Student: The target is the Streptosporangium phage repressor protein C, with HTH and peptidase S24 domains: MRVRVEGNSMLPALRSGDWLWVRRGAPIRAGDLVVARLPSDPSRLIVKRAVWEADGEWWLESDNQRAPGRRDSWDFGALPPSALVGRVVLRYWPLTFLRAR

The starting design is an 88-residue minibinder: QNYTLPVVLERVQGLLNQGANPKVSDKKFDKAMEELKEHIRPFKKKARKEDPGEIDELEDKAKDYFKKDGKTEQQKKLRKEVEKVMAE

This is the structural model for those sequences.
Amino acid sequence: MRVRVEGNSMLPALRSGDWLWVRRGAPIRAGDLVVARLPSDPSRLIVKRAVWEADGEWWLESDNQRAPGRRDSWDFGALPPSALVGRVVLRYWPLTFLRAR
Amino acid sequence: QNYTLPVVLERVQGLLNQGANPKVSDKKFDKAMEELKEHIRPFKKKARKEDPGEIDELEDKAKDYFKKDGKTEQQKKLRKEVEKVMAE
């Protein structure tokens, strides 16, 4: 599954416009980047850092806590498995950051 | 680090709001409270050096939050744990 990053809530790890490869249903470990459904609008996907798990639910955090409009588990609590889409396995586009010479 | 006064205050408010929800388990709430304390400690260390008035401001604003929203057992526990780490 391919996902494009929108917004700055995962800076510096991910920039707006980055393309991600997401493995649906992949096991999640602390420190992984994950794609989840936003609880207030499940048609919207968010990208967050998995921080810790309890009873099968994951506490997710934005890497950039200063991003406007950011929402994470400090706002909506830990998320159940039904809200977790998958684990980010690769940022594959763009690969142009070292080409500017 | 990212432990500034606005961020810490937002996190106190966020947990206070979650403490009002009876579906939030004690296990998850307690773990989130321990994470919050680990954010307050480095905030206090930095503020002591750079702007000690921010410690007083956190304490005053958190008291206002708990005055408005401090009815559930989880919210009462959050208040006690915040007061404890602020007294360190």
């Amino acid at each position: 599954m391919r996902v494009r990053v929108e917004g700055n809530s995962m800076l510096p790890a991910l920039r707006s416009g980055d393309w991600l490869w997401v493995r649906r249903g992949a096991p999640i470990r602390a420190g992984d980047l994950v794609v989840a459904r936003l609880p207030s609008d499940p048609s919207r996907l968010i990208v967050k850092r998995a921080v810790w798990e309890a009873d099968g639910e994951w506490w997710l955090e934005s890497d950039n806590q200063r991003a406007p409009g950011r929402r994470d588990s400090w706002d909506f609590g830990a998320l159940p498995p039904s809200a977790l889409v998958g684990r980010v396995v690769l940022r594959y586009w763009p690969l142009t950051f070292l080409r500017a010479r | 680090q990212n432990y500034t006064l606005p961020v810490v205050l937002e996190r106190v408010q966020g947990l206070l709001n979650q403490g009002a929800n009876p579906k939030v388990s004690d296990k998850k709430f307690d773990k989130a409270m321990e994470e919050l304390k680990e954010h307050i400690r480095p905030f206090k260390k930095k503020a002591r050096k750079e702007d000690p008035g921010e410690i007083d401001e956190l304490e005053d604003k958190a008291k206002d939050y708990f005055k408005k929203d401090g009815k559930t057992e989880q919210q009462k526990k959050l208040r006690k744990e915040v007061e404890k780490v602020m007294a360190e």

Where do they meet?

Tutor: Around the target's Trp52 and Trp59, on strands, and Trp74, in a helix, with polar residues such as Asp55, Glu57, Glu61, Gln65 and Arg70 nearby. The binder presents its first two helices to this patch. Every structure and binding effect we discuss is a computational judgment, not a measurement.

Student: Can the binder's p.Ala32Leu variant out-bind the starting design?

Tutor: No, it is predicted to fall far short. Ala32, in helix 2, rests against target Trp59, whereas leucine leaves the binder without a reliable placement. There is probably too little room for it.

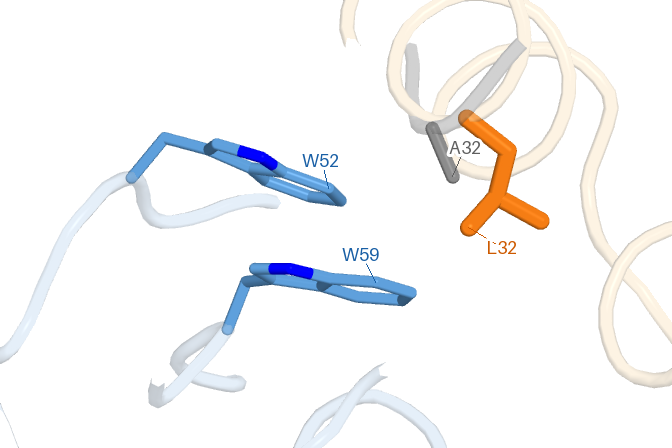
The p.Ala32Leu variant overlaid on the earlier pose, with the old side chain gray, the new one orange, and target Trp52 and Trp59 blue. Dashes in these pictures mark polar contacts in a single prediction; some don't hold up in repeat predictions, and the text doesn't count them.

Student: What happens to affinity with p.Asp26Lys?

Tutor: Predicted affinity rises, making this variant the incumbent, our best so far. Neither side chain at this helix 2 position keeps hold of the target, though binder Glu35 switches from packing against target Trp52 to hydrogen bonding with it. A positive charge may suit the acidic patch, but no direct contact explains the gain.

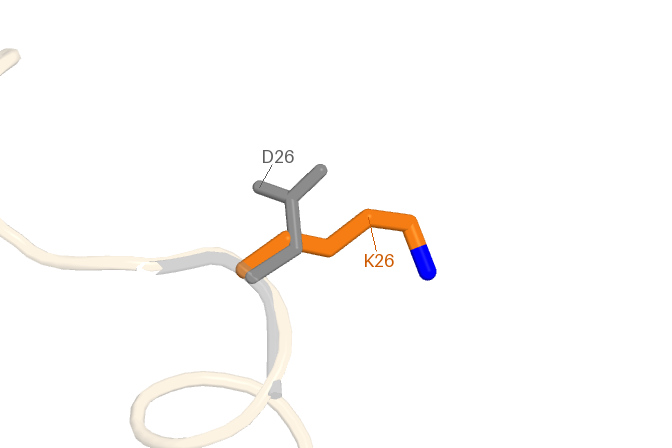
The p.Asp26Lys site, with no target residue near enough to draw.

Student: So if I introduce p.Ala32Val, does binding go down?

Tutor: Yes, predicted binding drops steeply. Alanine's fit against target Trp59 gives way to an uncertain pose. Even valine seems too bulky here.

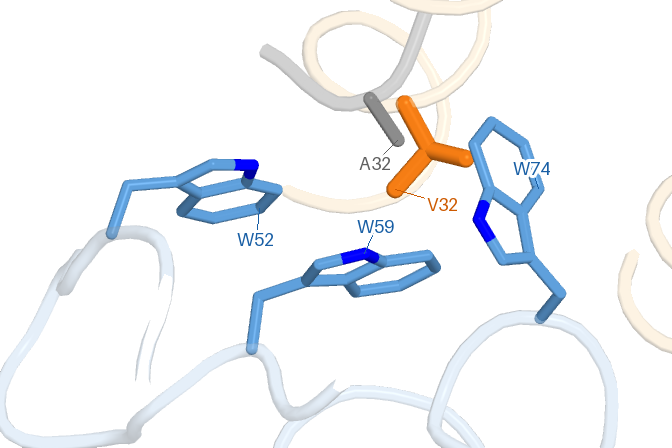
The p.Ala32Val mutation beside target Trp52, Trp59 and Trp74.

Student: Can p.Arg11Lys + p.Glu35Tyr out-bind the incumbent?

Tutor: Yes, it is predicted to, and both mutations carry forward. In helix 1, Lys11 keeps arginine's contact with target Trp74 and adds Gln65. In helix 2, Glu35 touches target Trp52 and Trp74 but lies near the similarly charged Glu61. Tyr35 instead hydrogen bonds to that glutamate and packs against it, Val51 and all three tryptophans. Binder Lys31 also gains a hydrogen bond to the target's Glu53 backbone. Trading repulsion for aromatic packing plausibly helps, but neither mutation can be credited alone.

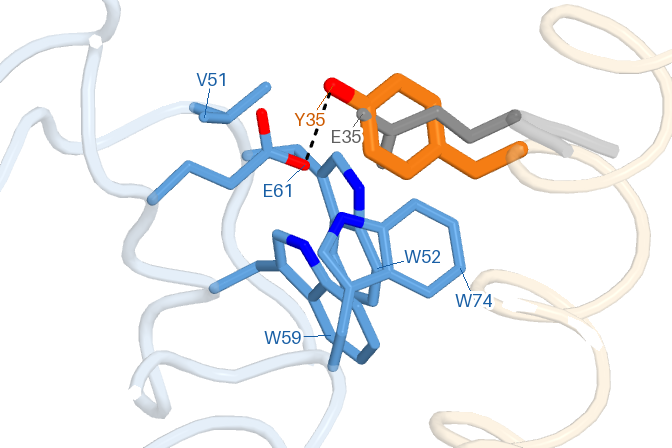
The p.Glu35Tyr mutation among target Val51, Trp52, Trp59, Glu61 and Trp74.

Student: What does p.Gln18Glu do to affinity?

Tutor: Computed affinity falls sharply. Gln18, in helix 1, hydrogen bonds to the backbone of target Ser73 and Trp74. Glutamate only grazes target Phe76 and Gly77, and binder Leu15 loses its hold on Trp74. Glutamine's amide can donate hydrogen bonds to backbone carbonyls while a carboxylate cannot, which likely explains the loss.

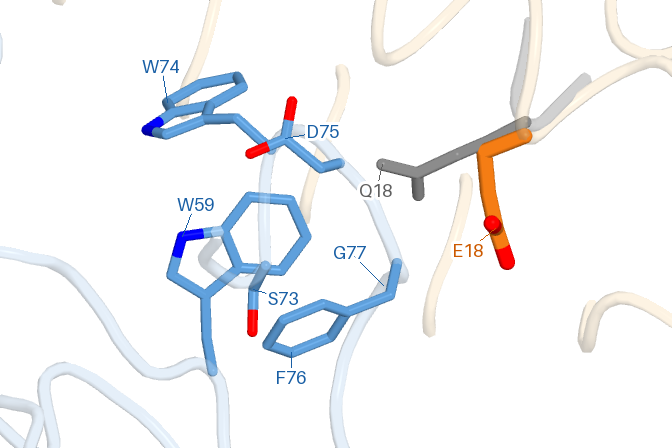
The p.Gln18Glu mutation near target Trp59 and Ser73 through Gly77.

Student: If I put p.Ala32Leu into the present incumbent, does binding go down?

Tutor: Yes, modelled binding drops a long way. Ala32 now nestles against target Trp52 and Trp59, and leucine again yields no trustworthy pose. The space apparently remains tight.

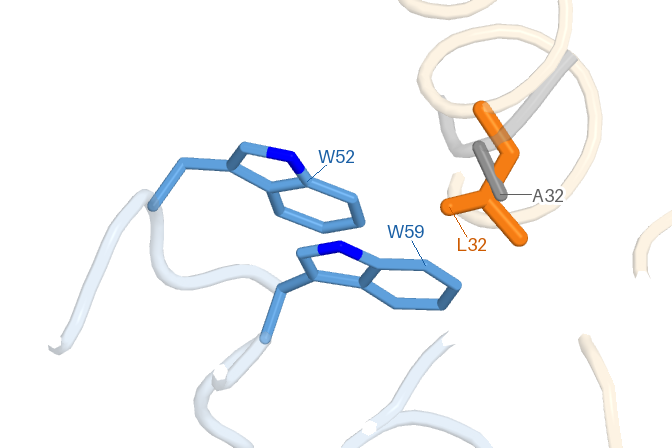
The p.Ala32Leu mutation beside target Trp52 and Trp59.

Student: Can p.Gly14Ser beat the incumbent?

Tutor: No, it is expected to fall short. Gly14, in helix 1, just brushes target Trp74, while serine packs against it. Added contact need not help: the hydroxyl may crowd the ring or lose water without finding a partner.

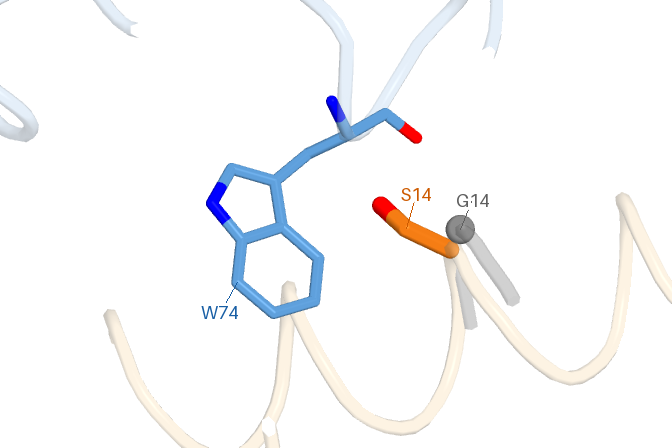
The p.Gly14Ser mutation next to target Trp74.

Student: What happens to affinity with p.Lys11Tyr + p.Tyr35Trp?

Tutor: Predicted affinity falls. Tyr11 retains packing with target Gln65 and Trp74 and adds a hydrogen bond to Gln65, while Trp35 keeps all of tyrosine's partners. The contacts don't explain the decline, and either mutation could be responsible.

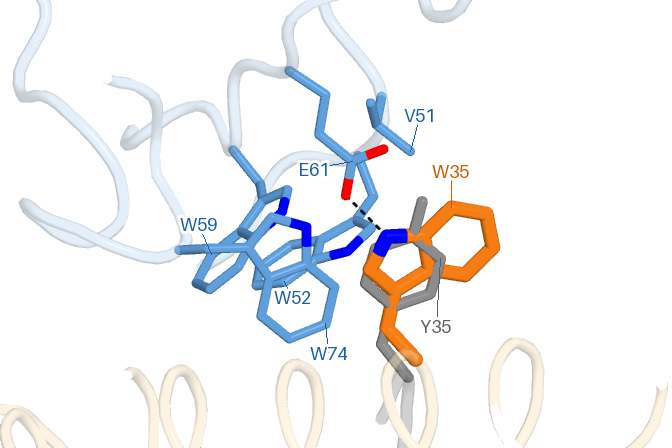
The p.Tyr35Trp mutation among target Val51, Trp52, Trp59, Glu61 and Trp74.

Student: So if I introduce p.Leu15Val + p.His39Val, does binding go down?

Tutor: No, it holds about steady in the prediction. Both positions, in helices 1 and 2 respectively, still touch target Trp74 as valines. Elsewhere, binder Asn2 gains a backbone hydrogen bond to target Arg66, while binder Lys11 approaches the similarly charged target Arg70. With no net gain, the incumbent stays.

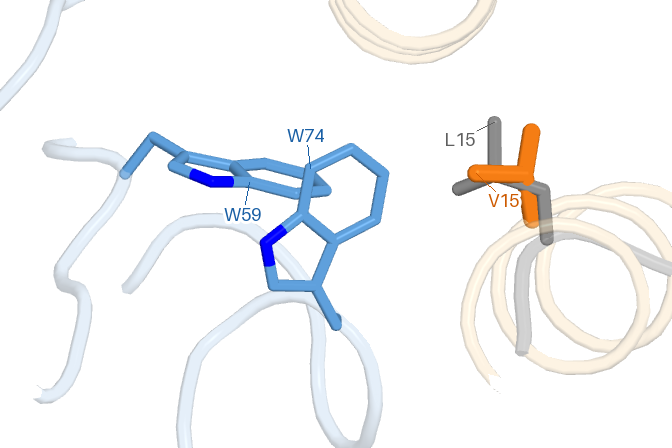
The p.Leu15Val mutation beside target Trp59 and Trp74.

Student: Can p.Gly14Ser + p.Glu57Asp out-bind the incumbent?

Tutor: No, its computed binding is weaker. Ser14 again presses on target Trp74, which glycine scarcely reaches. The binder's own residue 57, in helix 3, has no lasting target contact either way. Serine is the likelier cause, since it also loses alone.

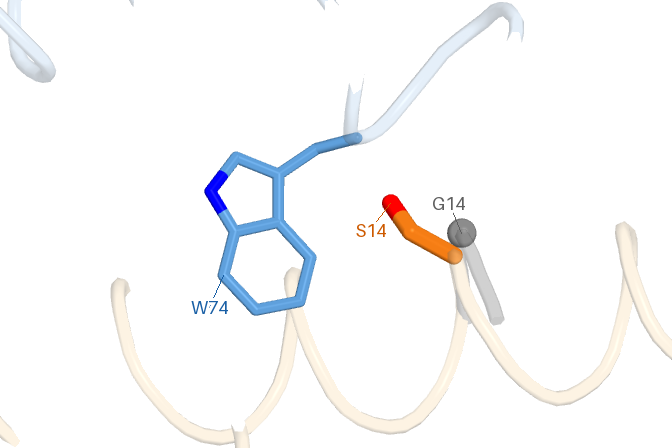
The p.Gly14Ser half of the pair, beside target Trp74.

Student: How does affinity respond to p.Lys11Val + p.Tyr35Met?

Tutor: Modelled affinity falls heavily. Val11 keeps target Trp74 but loses Gln65. Met35 keeps the target's tryptophans but loses Val51 and Glu61, hydrogen bond included. The binder also shifts, and its Asn2, Lys27 and Lys31 lose contacts. The new side chains may cover too little of the patch, though their effects cannot be separated.

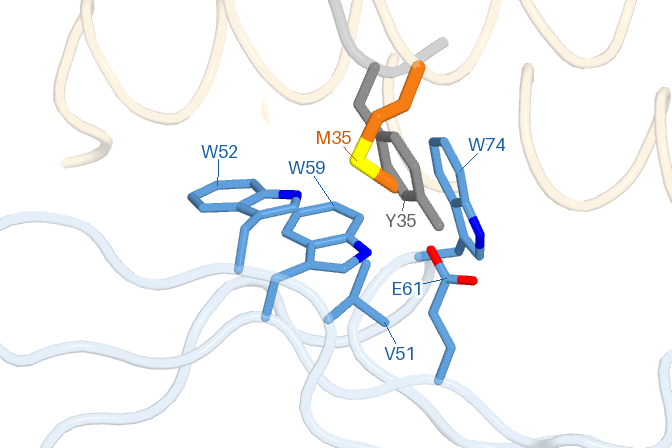
The p.Tyr35Met mutation with target Val51, Trp52, Trp59, Glu61 and Trp74.

Student: Does binding go down if I introduce p.Ser25Arg?

Tutor: Yes, a large drop is predicted. Ser25, in a binder loop, lightly touches target Asp55. Arginine finds no stable partner despite its opposite charge, and binder Tyr35 loses target Val51. Perhaps the loop needs a small residue, but the contacts hardly explain so large an effect.

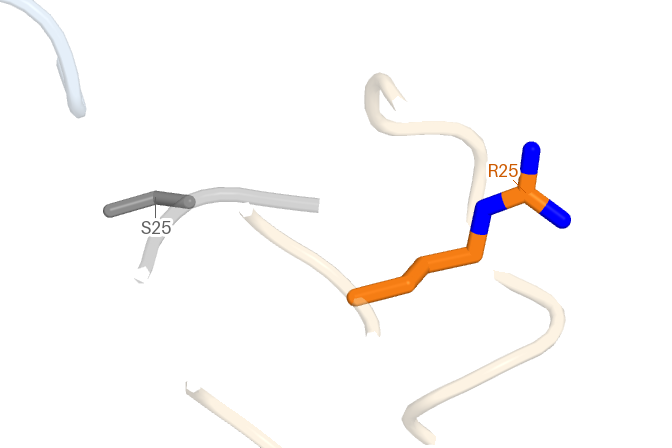
The p.Ser25Arg site, with the old binder overlaid on the new pose and no target residue near enough to draw.

Student: Can p.Leu15Ile out-bind the incumbent?

Tutor: No, the prediction is a tie, so leucine stays. Isoleucine keeps target Trp74 and adds Trp59, while binder Asn2 and Lys11 lose their packing with target Gln65. Taken with the valine variant, this suggests position 15 accepts several aliphatic shapes.

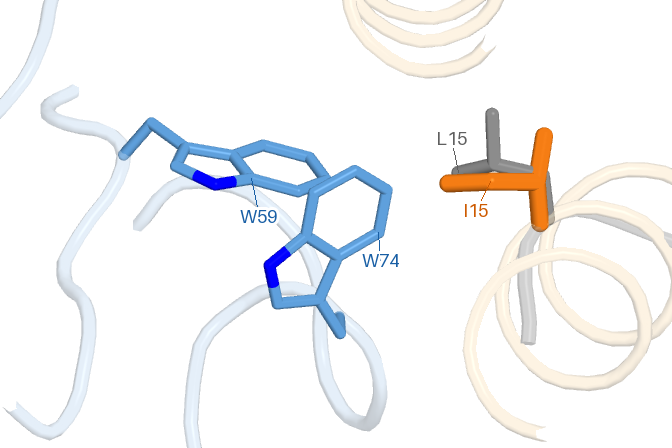
The p.Leu15Ile mutation beside target Trp59 and Trp74.

Student: What happens to affinity with p.Pro42Ala + p.Lys63Glu?

Tutor: Expected affinity holds steady, and neither is kept. These binder positions, in helices 2 and 3, make no consistent target contact before or after.

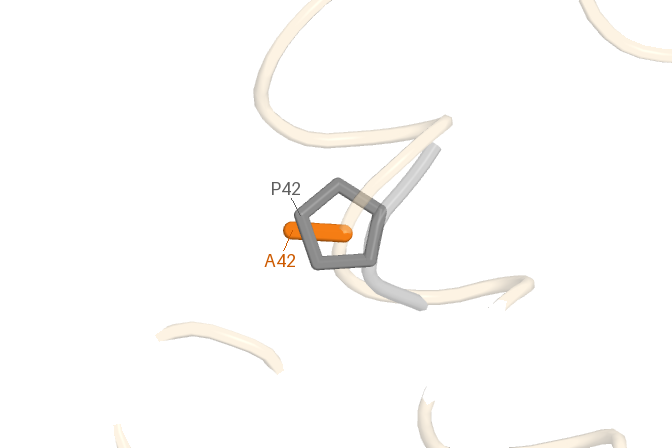
The p.Pro42Ala site, with no target residue within drawing range.

Student: So if I introduce p.Leu36Ala, does binding go down?

Tutor: Yes, predicted binding drops. Leu36, in helix 2, lies against target Trp74. Alanine still touches the ring but presumably buries less of it.

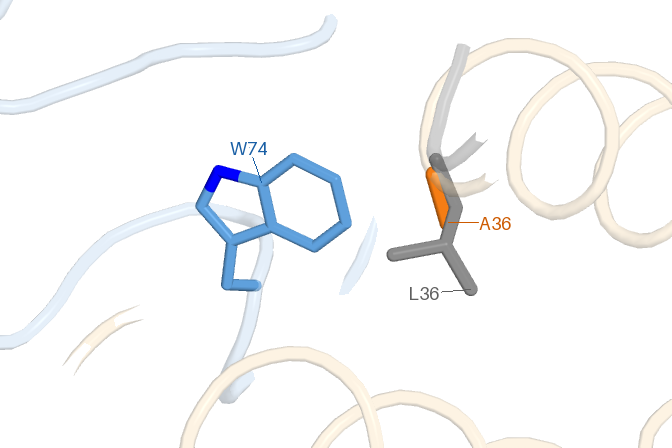
The p.Leu36Ala mutation next to target Trp74.

Student: Can p.Lys28Ile out-bind the incumbent?

Tutor: Yes, in the prediction it can, and it becomes the incumbent. Lys28, in helix 2, forms a salt bridge with target Glu57. Isoleucine gives that up and packs against target Trp52, Ala54 and Ala78. Burying nonpolar surface probably outweighs an ion pair that must compete with water.

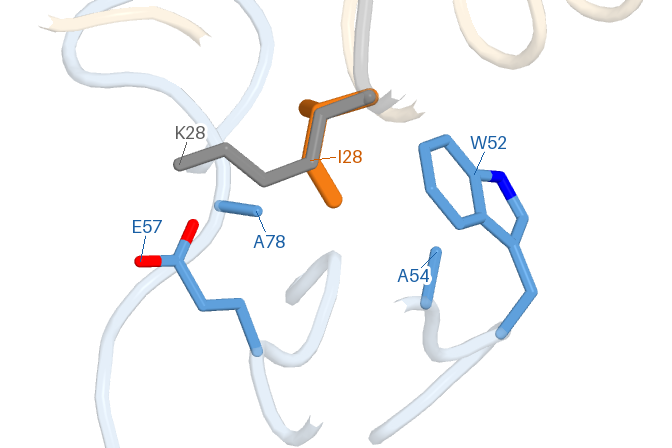
The p.Lys28Ile mutation among target Trp52, Ala54, Glu57 and Ala78.

Student: What happens to affinity with p.Tyr35Phe?

Tutor: Computed affinity stays about level, so tyrosine remains. Phenylalanine packs against the same target residues without the hydrogen bond to Glu61, while binder Ile28 trades target Ala54 for Glu57. The ring therefore seems to matter more than its hydroxyl.

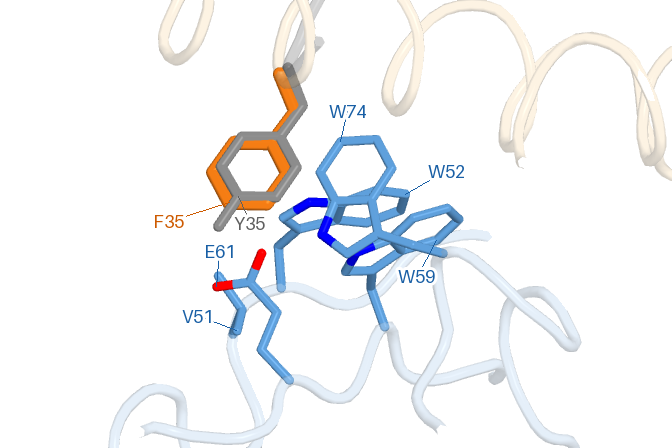
The p.Tyr35Phe mutation among target Val51, Trp52, Trp59, Glu61 and Trp74.

Student: Which design comes out best overall?

Tutor: The one carrying p.Arg11Lys + p.Asp26Lys + p.Lys28Ile + p.Glu35Tyr. Its interface is confidently modelled, and it is predicted to bind far better than the start: QNYTLPVVLEKVQGLLNQGANPKVSKKIFDKAMEYLKEHIRPFKKKARKEDPGEIDELEDKAKDYFKKDGKTEQQKKLRKEVEKVMAE

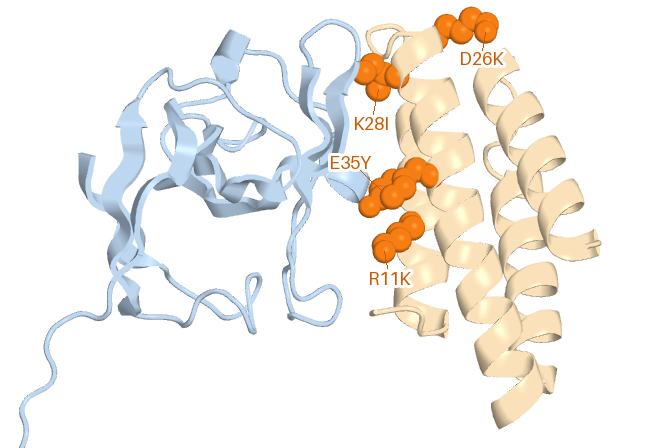
The whole final complex, with the target pale blue, the binder pale orange and the changed side chains as orange spheres.

Student: So what does this target want from a binder?

Tutor: The predictions favor closely fitted nonpolar cover for its tryptophans. On binder helix 2, that means tyrosine or phenylalanine at 35, isoleucine at 28, a small alanine at 32 and leucine at 36. On helix 1, they favor Gln18 for hydrogen bonding to the target backbone, glycine at 14 and an aliphatic residue at 15. Lys11 fits against target Gln65 and Trp74, though its separate contribution is unknown. Lysine is preferred to aspartate at 26, even without direct contact.

They argue against enlarging Ala32 or Gly14, trimming Leu36 to alanine, or placing glutamate at 18 or arginine at 25. An acidic side chain at 35, beside target Glu61, is probably best avoided too.